User: What is the target, and where does the antibody sit on it?

Reply: It is a helicase associated domain-containing protein from Parabacteroides goldsteinii, possibly just one domain of it. The site is mostly helical, with acidic side chains beside a hydrophobic patch.

User: Here is the target: LLSAERIARMDAEGFIWTVDDVWMENYEKLQQFFSENNRWPTARENKLGSWCFVQRRALKKGELSSDRRSLLDKISFPWSLR

Here is the starting Fv: VH: DVQLQESGPSLVKPSQTLSLTCSVTGDSITKYSWSWIRKFPGNRLEYMGFVFSDGTTYYNPSLKSRISITRDTSKNQYYLDLNSVTTEDTATYYCANRFGDYWGQGTLVTVSA VL: DIVLTQSPATLSVTPGNSVSLSCRASQSKIFGLHWYQQKSHESPRLLIKYDSMTASGIPSRFSGSGSGTDFTLSINSVETEDFGMYFCQQSNAVGTTFGGGTKLEIK

How should I read your answers?

Reply: Every structure and outcome is computed, and none is confirmed by experiment. Numbering runs sequentially along each chain. Antibody residues are marked HC (heavy chain) or LC (light chain); unmarked residues are the target's. Each candidate is built on the running best and compared with it.

User: Would you expect HC lysine 31 to arginine, with LC alanine 93 to glycine, to help engagement? The old residues touch Val19 and Gln32, respectively.

Reply: No, predicted engagement seems unaffected, so the start stays. The pose shifts: HC Arg31 meets Thr18 and the LC Gly93 backbone hydrogen-bonds to Gln31, but two bonds to Glu28 disappear, perhaps cancelling the gain.

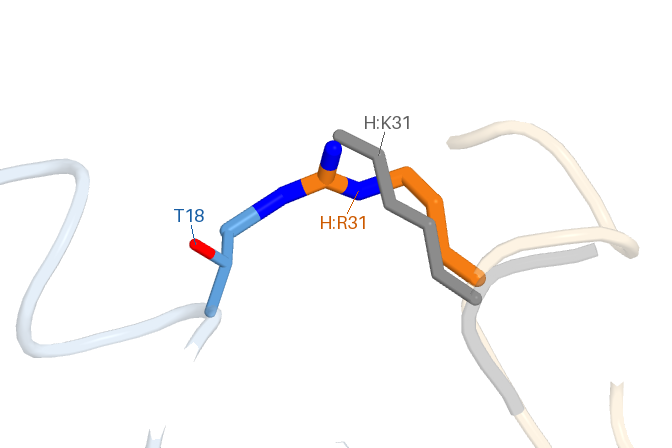
HC lysine 31 to arginine near Thr18, with the old side chain gray, the new one orange and the target blue. Only one of the repeated predictions is pictured each time, with dashes for its possible hydrogen bonds; the text counts only contacts that most of the models share.

User: Where does HC asparagine 97 to tyrosine, with LC methionine 53 to tyrosine, stand? The asparagine hydrogen-bonds to Asp21; the methionine lies against Asp67 and Leu71.

Reply: Far behind in the prediction, with no reliable placement. Either ring might be too bulky.

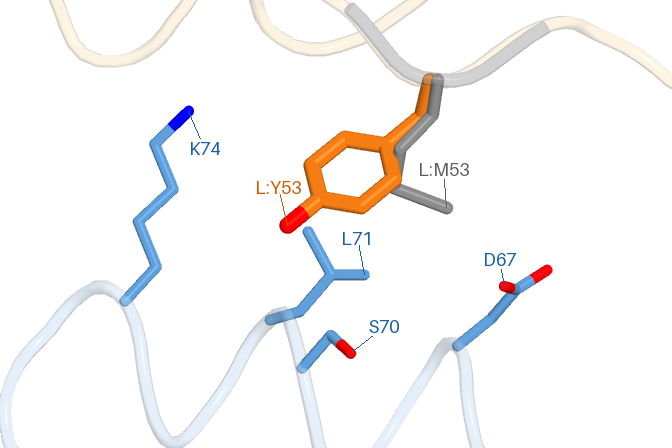
LC methionine 53 to tyrosine, overlaid on the earlier pose near Asp67 and Leu71.

User: Would HC serine 33 to tyrosine, HC arginine 98 to tyrosine, LC tyrosine 50 to tryptophan and LC serine 91 to lysine mature affinity? HC Ser33 bonds to Asp21 and Glu25, the others to Glu28. LC Tyr50 also covers Met24, Tyr27 and Leu71.

Reply: No, predicted affinity erodes sharply, and no dependable pose emerges. Disturbing so many partners of the acidic residues is a plausible cause.

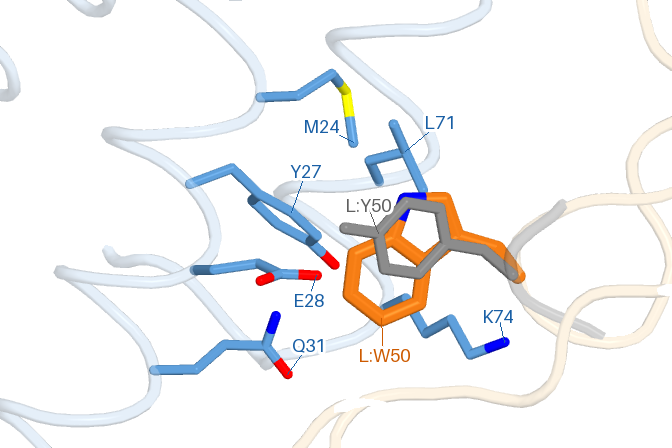
LC tyrosine 50 to tryptophan, overlaid on the earlier pose near Met24, Tyr27 and Glu28.

User: Is LC alanine 93 to glycine, with LC valine 94 to phenylalanine, stronger or weaker? The alanine touches Gln32; the valine has no consistent contact.

Reply: Stronger, the model suggests, and both carry forward. In a shifted pose, LC Gly93 bonds to Gln31, while LC Phe94 lies across Glu28, Lys29 and Gln32, its backbone bonding to Gln32. The glycine brought no gain in its earlier pairing, so the ring's added surface probably matters.

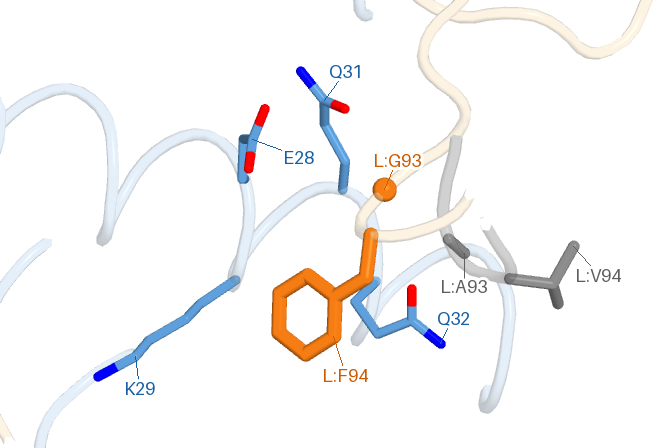
LC valine 94 to phenylalanine and alanine 93 to glycine, with Glu28, Lys29, Gln31 and Gln32.

User: Should HC phenylalanine 52 to tyrosine, with LC serine 91 to threonine, help? The ring rests on Glu25 and Lys29; the serine now only grazes Glu28.

Reply: Yes, it is predicted to help, and both are kept. HC Tyr52 preserves the packing and adds a hydrogen bond to Glu28. LC Thr91 remains marginal, making the tyrosine hydroxyl the likelier contributor.

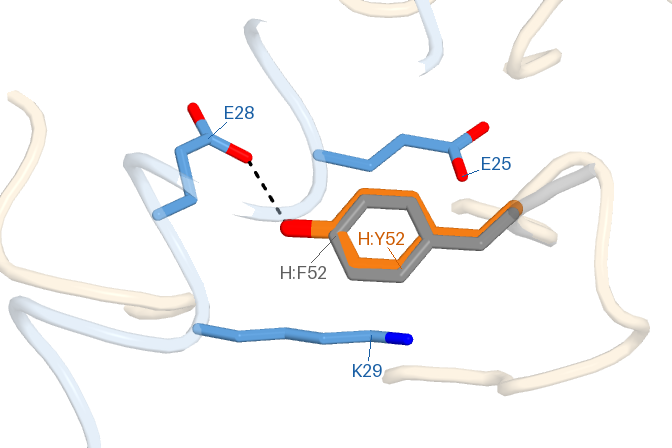
HC phenylalanine 52 to tyrosine, with Glu25, Glu28 and Lys29.

User: Where does HC phenylalanine 99 to glutamine, with LC glycine 32 to leucine, stand? The ring spans Asp21, Met24, Glu25 and Glu28; the glycine makes no lasting contact.

Reply: Level, as modelled, so neither is kept. LC Leu32 reaches Leu71 and Lys74, but HC Gln99 retains only Asp21 and Met24, and neighboring LC packing is lost. It looks like an even trade.

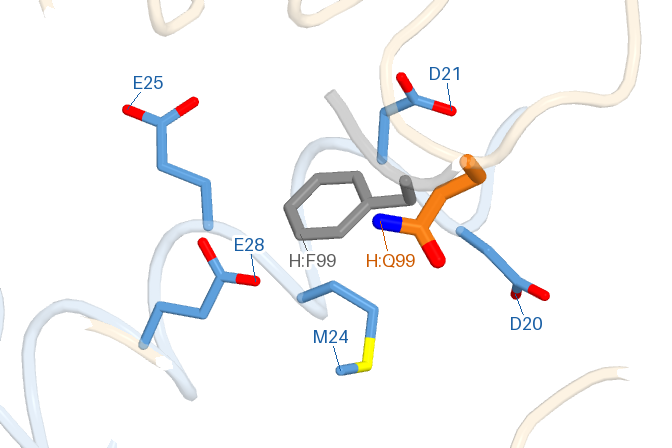
HC phenylalanine 99 to glutamine, with Asp21, Met24, Glu25 and Glu28.

User: Would HC serine 53 to tryptophan, HC asparagine 97 to leucine, HC phenylalanine 99 to arginine and LC glycine 93 to leucine mature affinity? In order, they bond to Glu25, bond to Asp21, cover the acidic helix and bond to Gln31.

Reply: No, computed affinity drops steeply, without a trustworthy pose. Swapping small hydrogen-bonding residues for bulky nonpolar ones may be responsible.

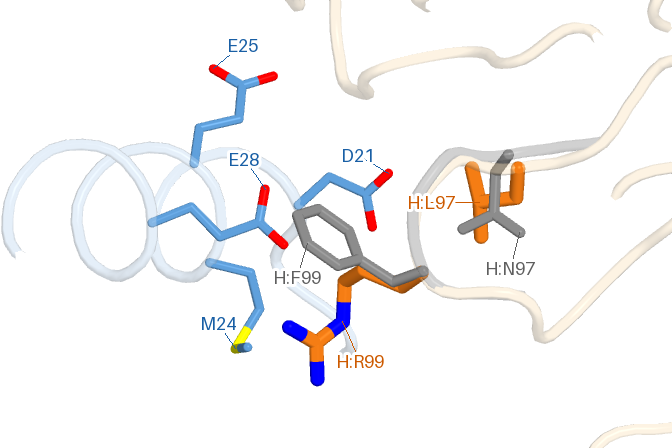
HC phenylalanine 99 to arginine and asparagine 97 to leucine, overlaid on the earlier pose near Asp21 and Glu25.

User: Stronger or weaker: HC tyrosine 32 to threonine, HC serine 33 to asparagine, LC asparagine 92 to leucine and LC phenylalanine 94 to tryptophan? The HC pair contacts Asp21, the serine also Glu25. LC Asn92 skims Gln31, Gln32 and Ser35; LC Phe94 meets Lys29 and Gln32.

Reply: Neither; it is predicted to be equivalent and is set aside. HC Asn33 bonds to both acids and LC Trp94 holds Gln32, apparently preserving those roles. HC Thr32 meets Trp17, while HC Asn97 loses Asp21.

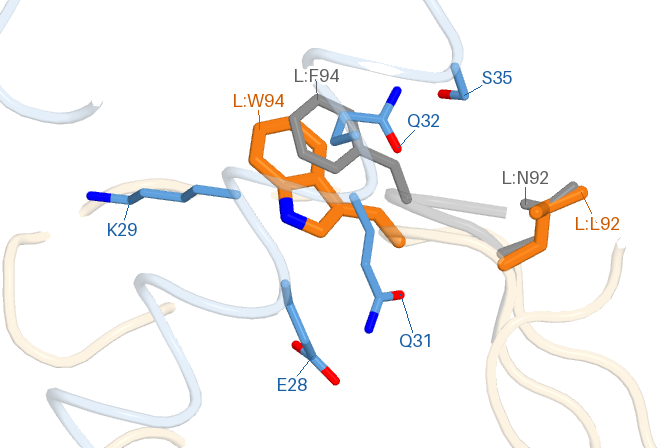
LC phenylalanine 94 to tryptophan and asparagine 92 to leucine, with Glu28, Gln31 and Gln32.

User: Should HC lysine 31 to arginine, HC tyrosine 32 to asparagine, HC asparagine 97 to valine and LC phenylalanine 31 to tryptophan help? The HC residues respectively graze, rest on and bond to Asp21; the LC ring touches Gln31 and Ile75.

Reply: No, it should hinder engagement badly in the model. LC Trp31 adds Phe34, but the pose shifts, and HC Val97, Ser33 and Tyr52 lack the former bonds to the acids. Those losses probably outweigh the new packing.

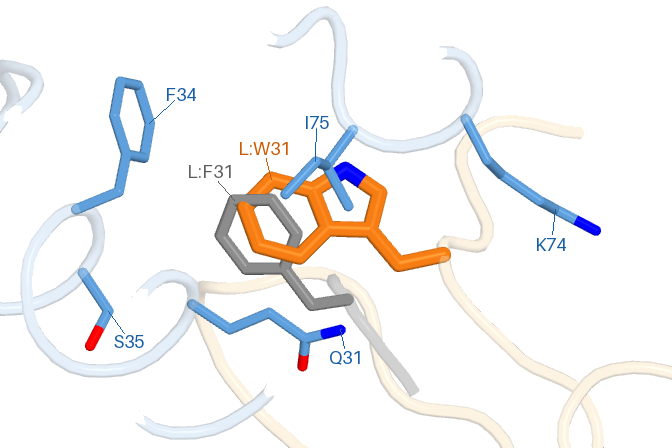
LC phenylalanine 31 to tryptophan, with Gln31, Phe34 and Ile75.

User: Where do HC tyrosine 32 to phenylalanine, HC arginine 98 to tyrosine, HC phenylalanine 99 to alanine and LC aspartate 51 to glutamine leave us? The rings lie on the acidic helix; HC Arg98 pairs with Glu28, LC Asp51 with Lys74.

Reply: Far behind, by prediction, with no credible pose. Removing both salt bridges and much packing could explain it.

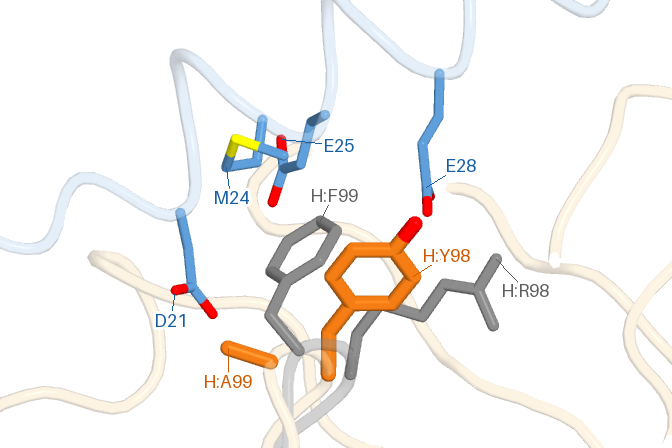
HC phenylalanine 99 to alanine and arginine 98 to tyrosine, overlaid on the earlier pose near Met24 and Glu28.

User: Would HC tyrosine 32 to arginine, with HC serine 33 to glycine, mature affinity? Both contact Asp21, and the serine also bonds to Glu25.

Reply: No, predicted affinity stays flat, and the running best stands. HC Arg32 forms a salt bridge with Asp21, perhaps offsetting the serine's lost bonds. HC Gly33 holds Glu25 through its backbone alone.

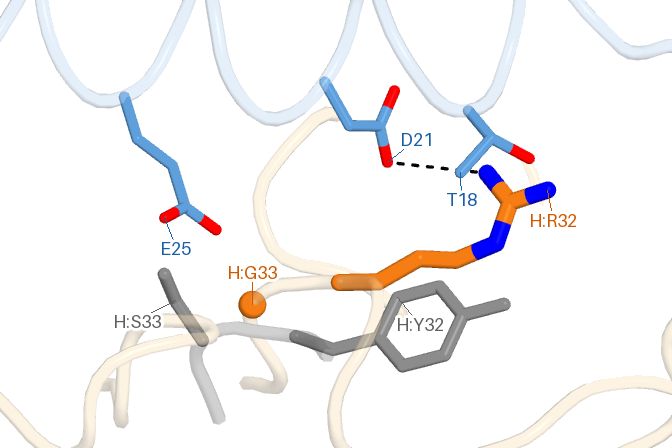
HC tyrosine 32 to arginine and serine 33 to glycine, with Asp21 and Glu25.

User: Stronger or weaker: HC lysine 31 to asparagine, HC arginine 98 to methionine, HC phenylalanine 99 to glutamate and LC asparagine 92 to leucine? The arginine pairs with Glu28, the ring covers the acidic helix, and the others make glancing contacts.

Reply: Much weaker in the model, which cannot place it reliably. Removing positive charges and adding a negative one likely repels this acidic surface.

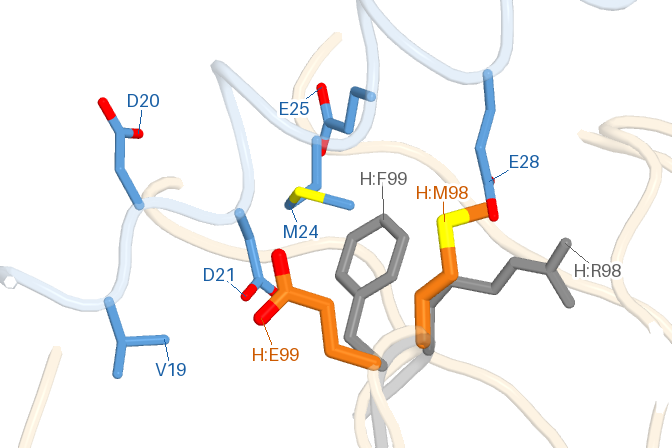
HC phenylalanine 99 to glutamate and arginine 98 to methionine, overlaid on the earlier pose near Asp21, Glu25 and Glu28.

User: Should HC tyrosine 52 to leucine, with HC phenylalanine 99 to tryptophan, help? Both touch Glu25; the tyrosine also bonds to Glu28, and the phenylalanine reaches Asp21.

Reply: No, it is expected to hinder engagement. HC Leu52 still packs but cannot bond to Glu28. HC Trp99 misses Asp21, as do the former bonds from HC Ser33 and Asn97, suggesting a loosened polar network.

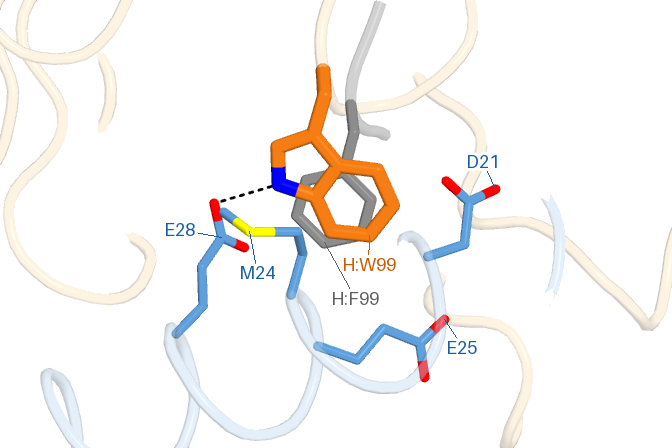
HC phenylalanine 99 to tryptophan, with Asp21, Met24, Glu25 and Glu28.

User: Where does a candidate with LC aspartate 51 to asparagine, asparagine 92 to glycine, glycine 93 to proline and phenylalanine 94 to histidine stand? The aspartate pairs with Lys74; the others sit along Gln31 and Gln32.

Reply: Level in the prediction, and not adopted. The salt bridge and both backbone bonds vanish, while LC Phe31 gains Gln32 and LC Met53 gains Lys74. These contacts do not readily explain the tie.

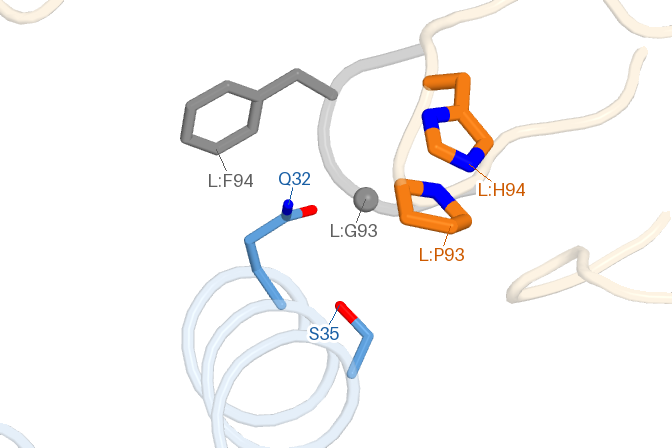
LC glycine 93 to proline and phenylalanine 94 to histidine, with Gln32 and Ser35.

User: Would HC tyrosine 32 to arginine, HC serine 33 to glycine, HC phenylalanine 99 to glutamine and LC phenylalanine 31 to histidine mature affinity? The HC residues contact the acidic helix; the LC ring touches Gln31 and Ile75.

Reply: No, modelled affinity is flat, so nothing carries forward. HC Arg32 pairs with Asp21, HC Gln99 bonds to Glu28 and LC His31 to Gln31. Lost packing, including on Ile75, may balance these gains.

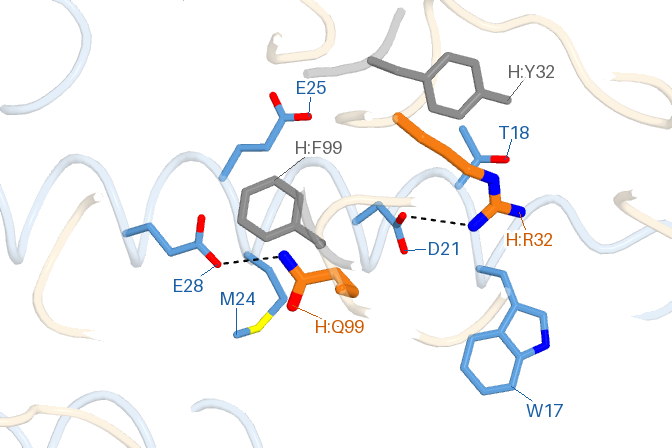
HC phenylalanine 99 to glutamine and tyrosine 32 to arginine, with Asp21, Met24 and Glu28.

User: Is HC serine 33 to glycine, with LC phenylalanine 31 to leucine, stronger or weaker? The serine bonds to Asp21 and Glu25; the ring meets Gln31 and Ile75.

Reply: Weaker, the model suggests. LC Leu31 gains Tyr27 and Glu28 but leaves Ile75, and LC Gly93 loses its bond. HC Gly33 gives up Asp21, possibly costlier without HC Arg32 to compensate.

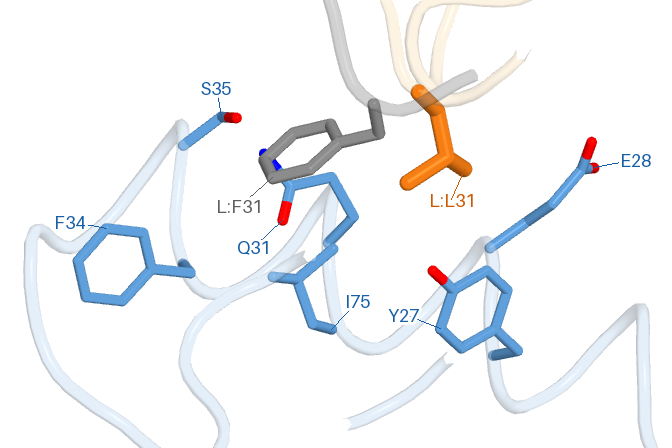
LC phenylalanine 31 to leucine, with Tyr27, Glu28, Gln31 and Ile75.

User: Should HC tyrosine 32 to arginine, HC serine 33 to glycine, HC phenylalanine 99 to glutamine and LC glycine 32 to leucine help? The HC residues all contact Asp21; the LC glycine has no steady partner.

Reply: Yes, it is predicted to help, and becomes the running best. HC Arg32 pairs with Asp21, HC Gln99 bonds to Glu28, and LC Leu32 nestles against Tyr27, Leu71 and Lys74. LC Ile30 takes over Gln31 and Ile75 from LC Phe31. These replacements only tied as separate pairs, so the benefit seems to need their combination.

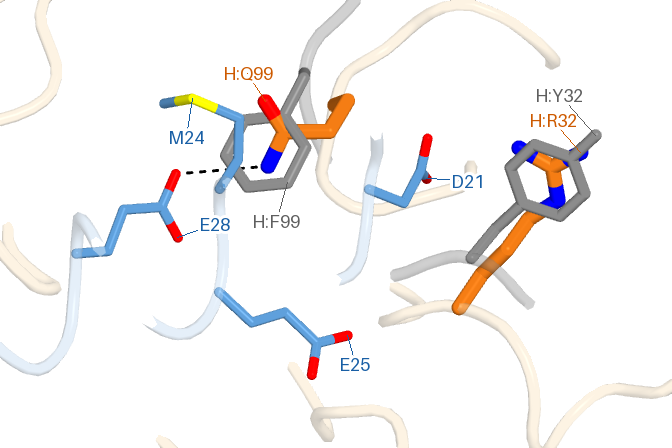
HC phenylalanine 99 to glutamine and tyrosine 32 to arginine, with Asp21, Met24, Glu25 and Glu28.

User: Where does HC tyrosine 52 to phenylalanine stand, alongside LC aspartate 51 to glutamine, glycine 93 to proline and phenylalanine 94 to leucine? They bond to Glu28, Lys74, Gln31 and Gln32, respectively.

Reply: Far behind, as computed. All four links disappear, along with backbone bonds from LC Ile30 and Phe31. Similar LC replacements were tolerated earlier, so the missing hydroxyl or the rearranged LC loop may matter.

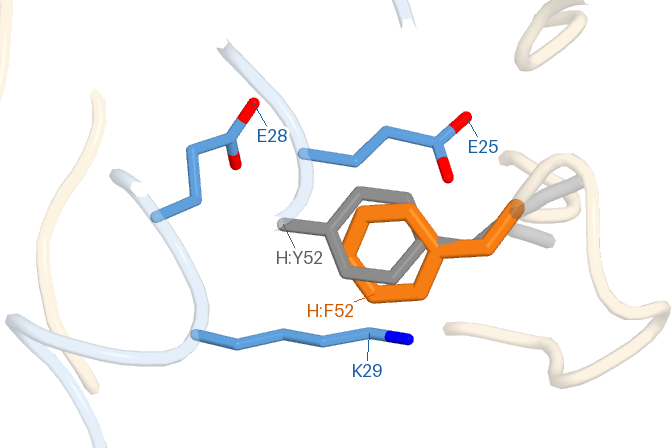
HC tyrosine 52 to phenylalanine, with Glu25, Glu28 and Lys29.

User: Which design is best overall?

Reply: The one with HC Arg32, Gly33, Tyr52 and Gln99, plus LC Leu32, Thr91, Gly93 and Phe94. It is predicted to bind far better than the start, with a confidently modelled interface.

Its sequences are: VH: DVQLQESGPSLVKPSQTLSLTCSVTGDSITKRGWSWIRKFPGNRLEYMGFVYSDGTTYYNPSLKSRISITRDTSKNQYYLDLNSVTTEDTATYYCANRQGDYWGQGTLVTVSA VL: DIVLTQSPATLSVTPGNSVSLSCRASQSKIFLLHWYQQKSHESPRLLIKYDSMTASGIPSRFSGSGSGTDFTLSINSVETEDFGMYFCQQTNGFGTTFGGGTKLEIK

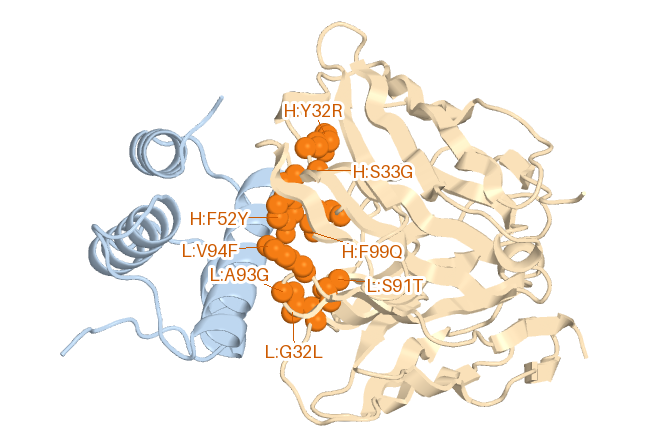
The final complex, target pale blue and binder pale orange, with side chains that differ from the start as orange spheres.

User: What does this target want from a binder?

Reply: The predictions favor positive charges and hydrogen-bond donors facing the acidic helix: HC Arg32 and Asn97 at Asp21, HC Ser53 and the Gly33 backbone at Glu25, and HC Arg98, Tyr52 and Gln99 at Glu28. The patch around Met24, Tyr27, Leu71 and Ile75 suits hydrophobic side chains such as LC Ile30, Leu32 and Tyr50. Near Gln31 and Gln32, they favor glycine at LC 93 and a large aromatic at LC 94, with LC Asp51 pairing with Lys74, though these positions are sometimes forgiving.

They disfavor adding negative charge near the acids, losing the HC Tyr52 hydroxyl, or replacing HC Asn97 or Arg98. Those replacements always came with others, so their individual costs remain uncertain.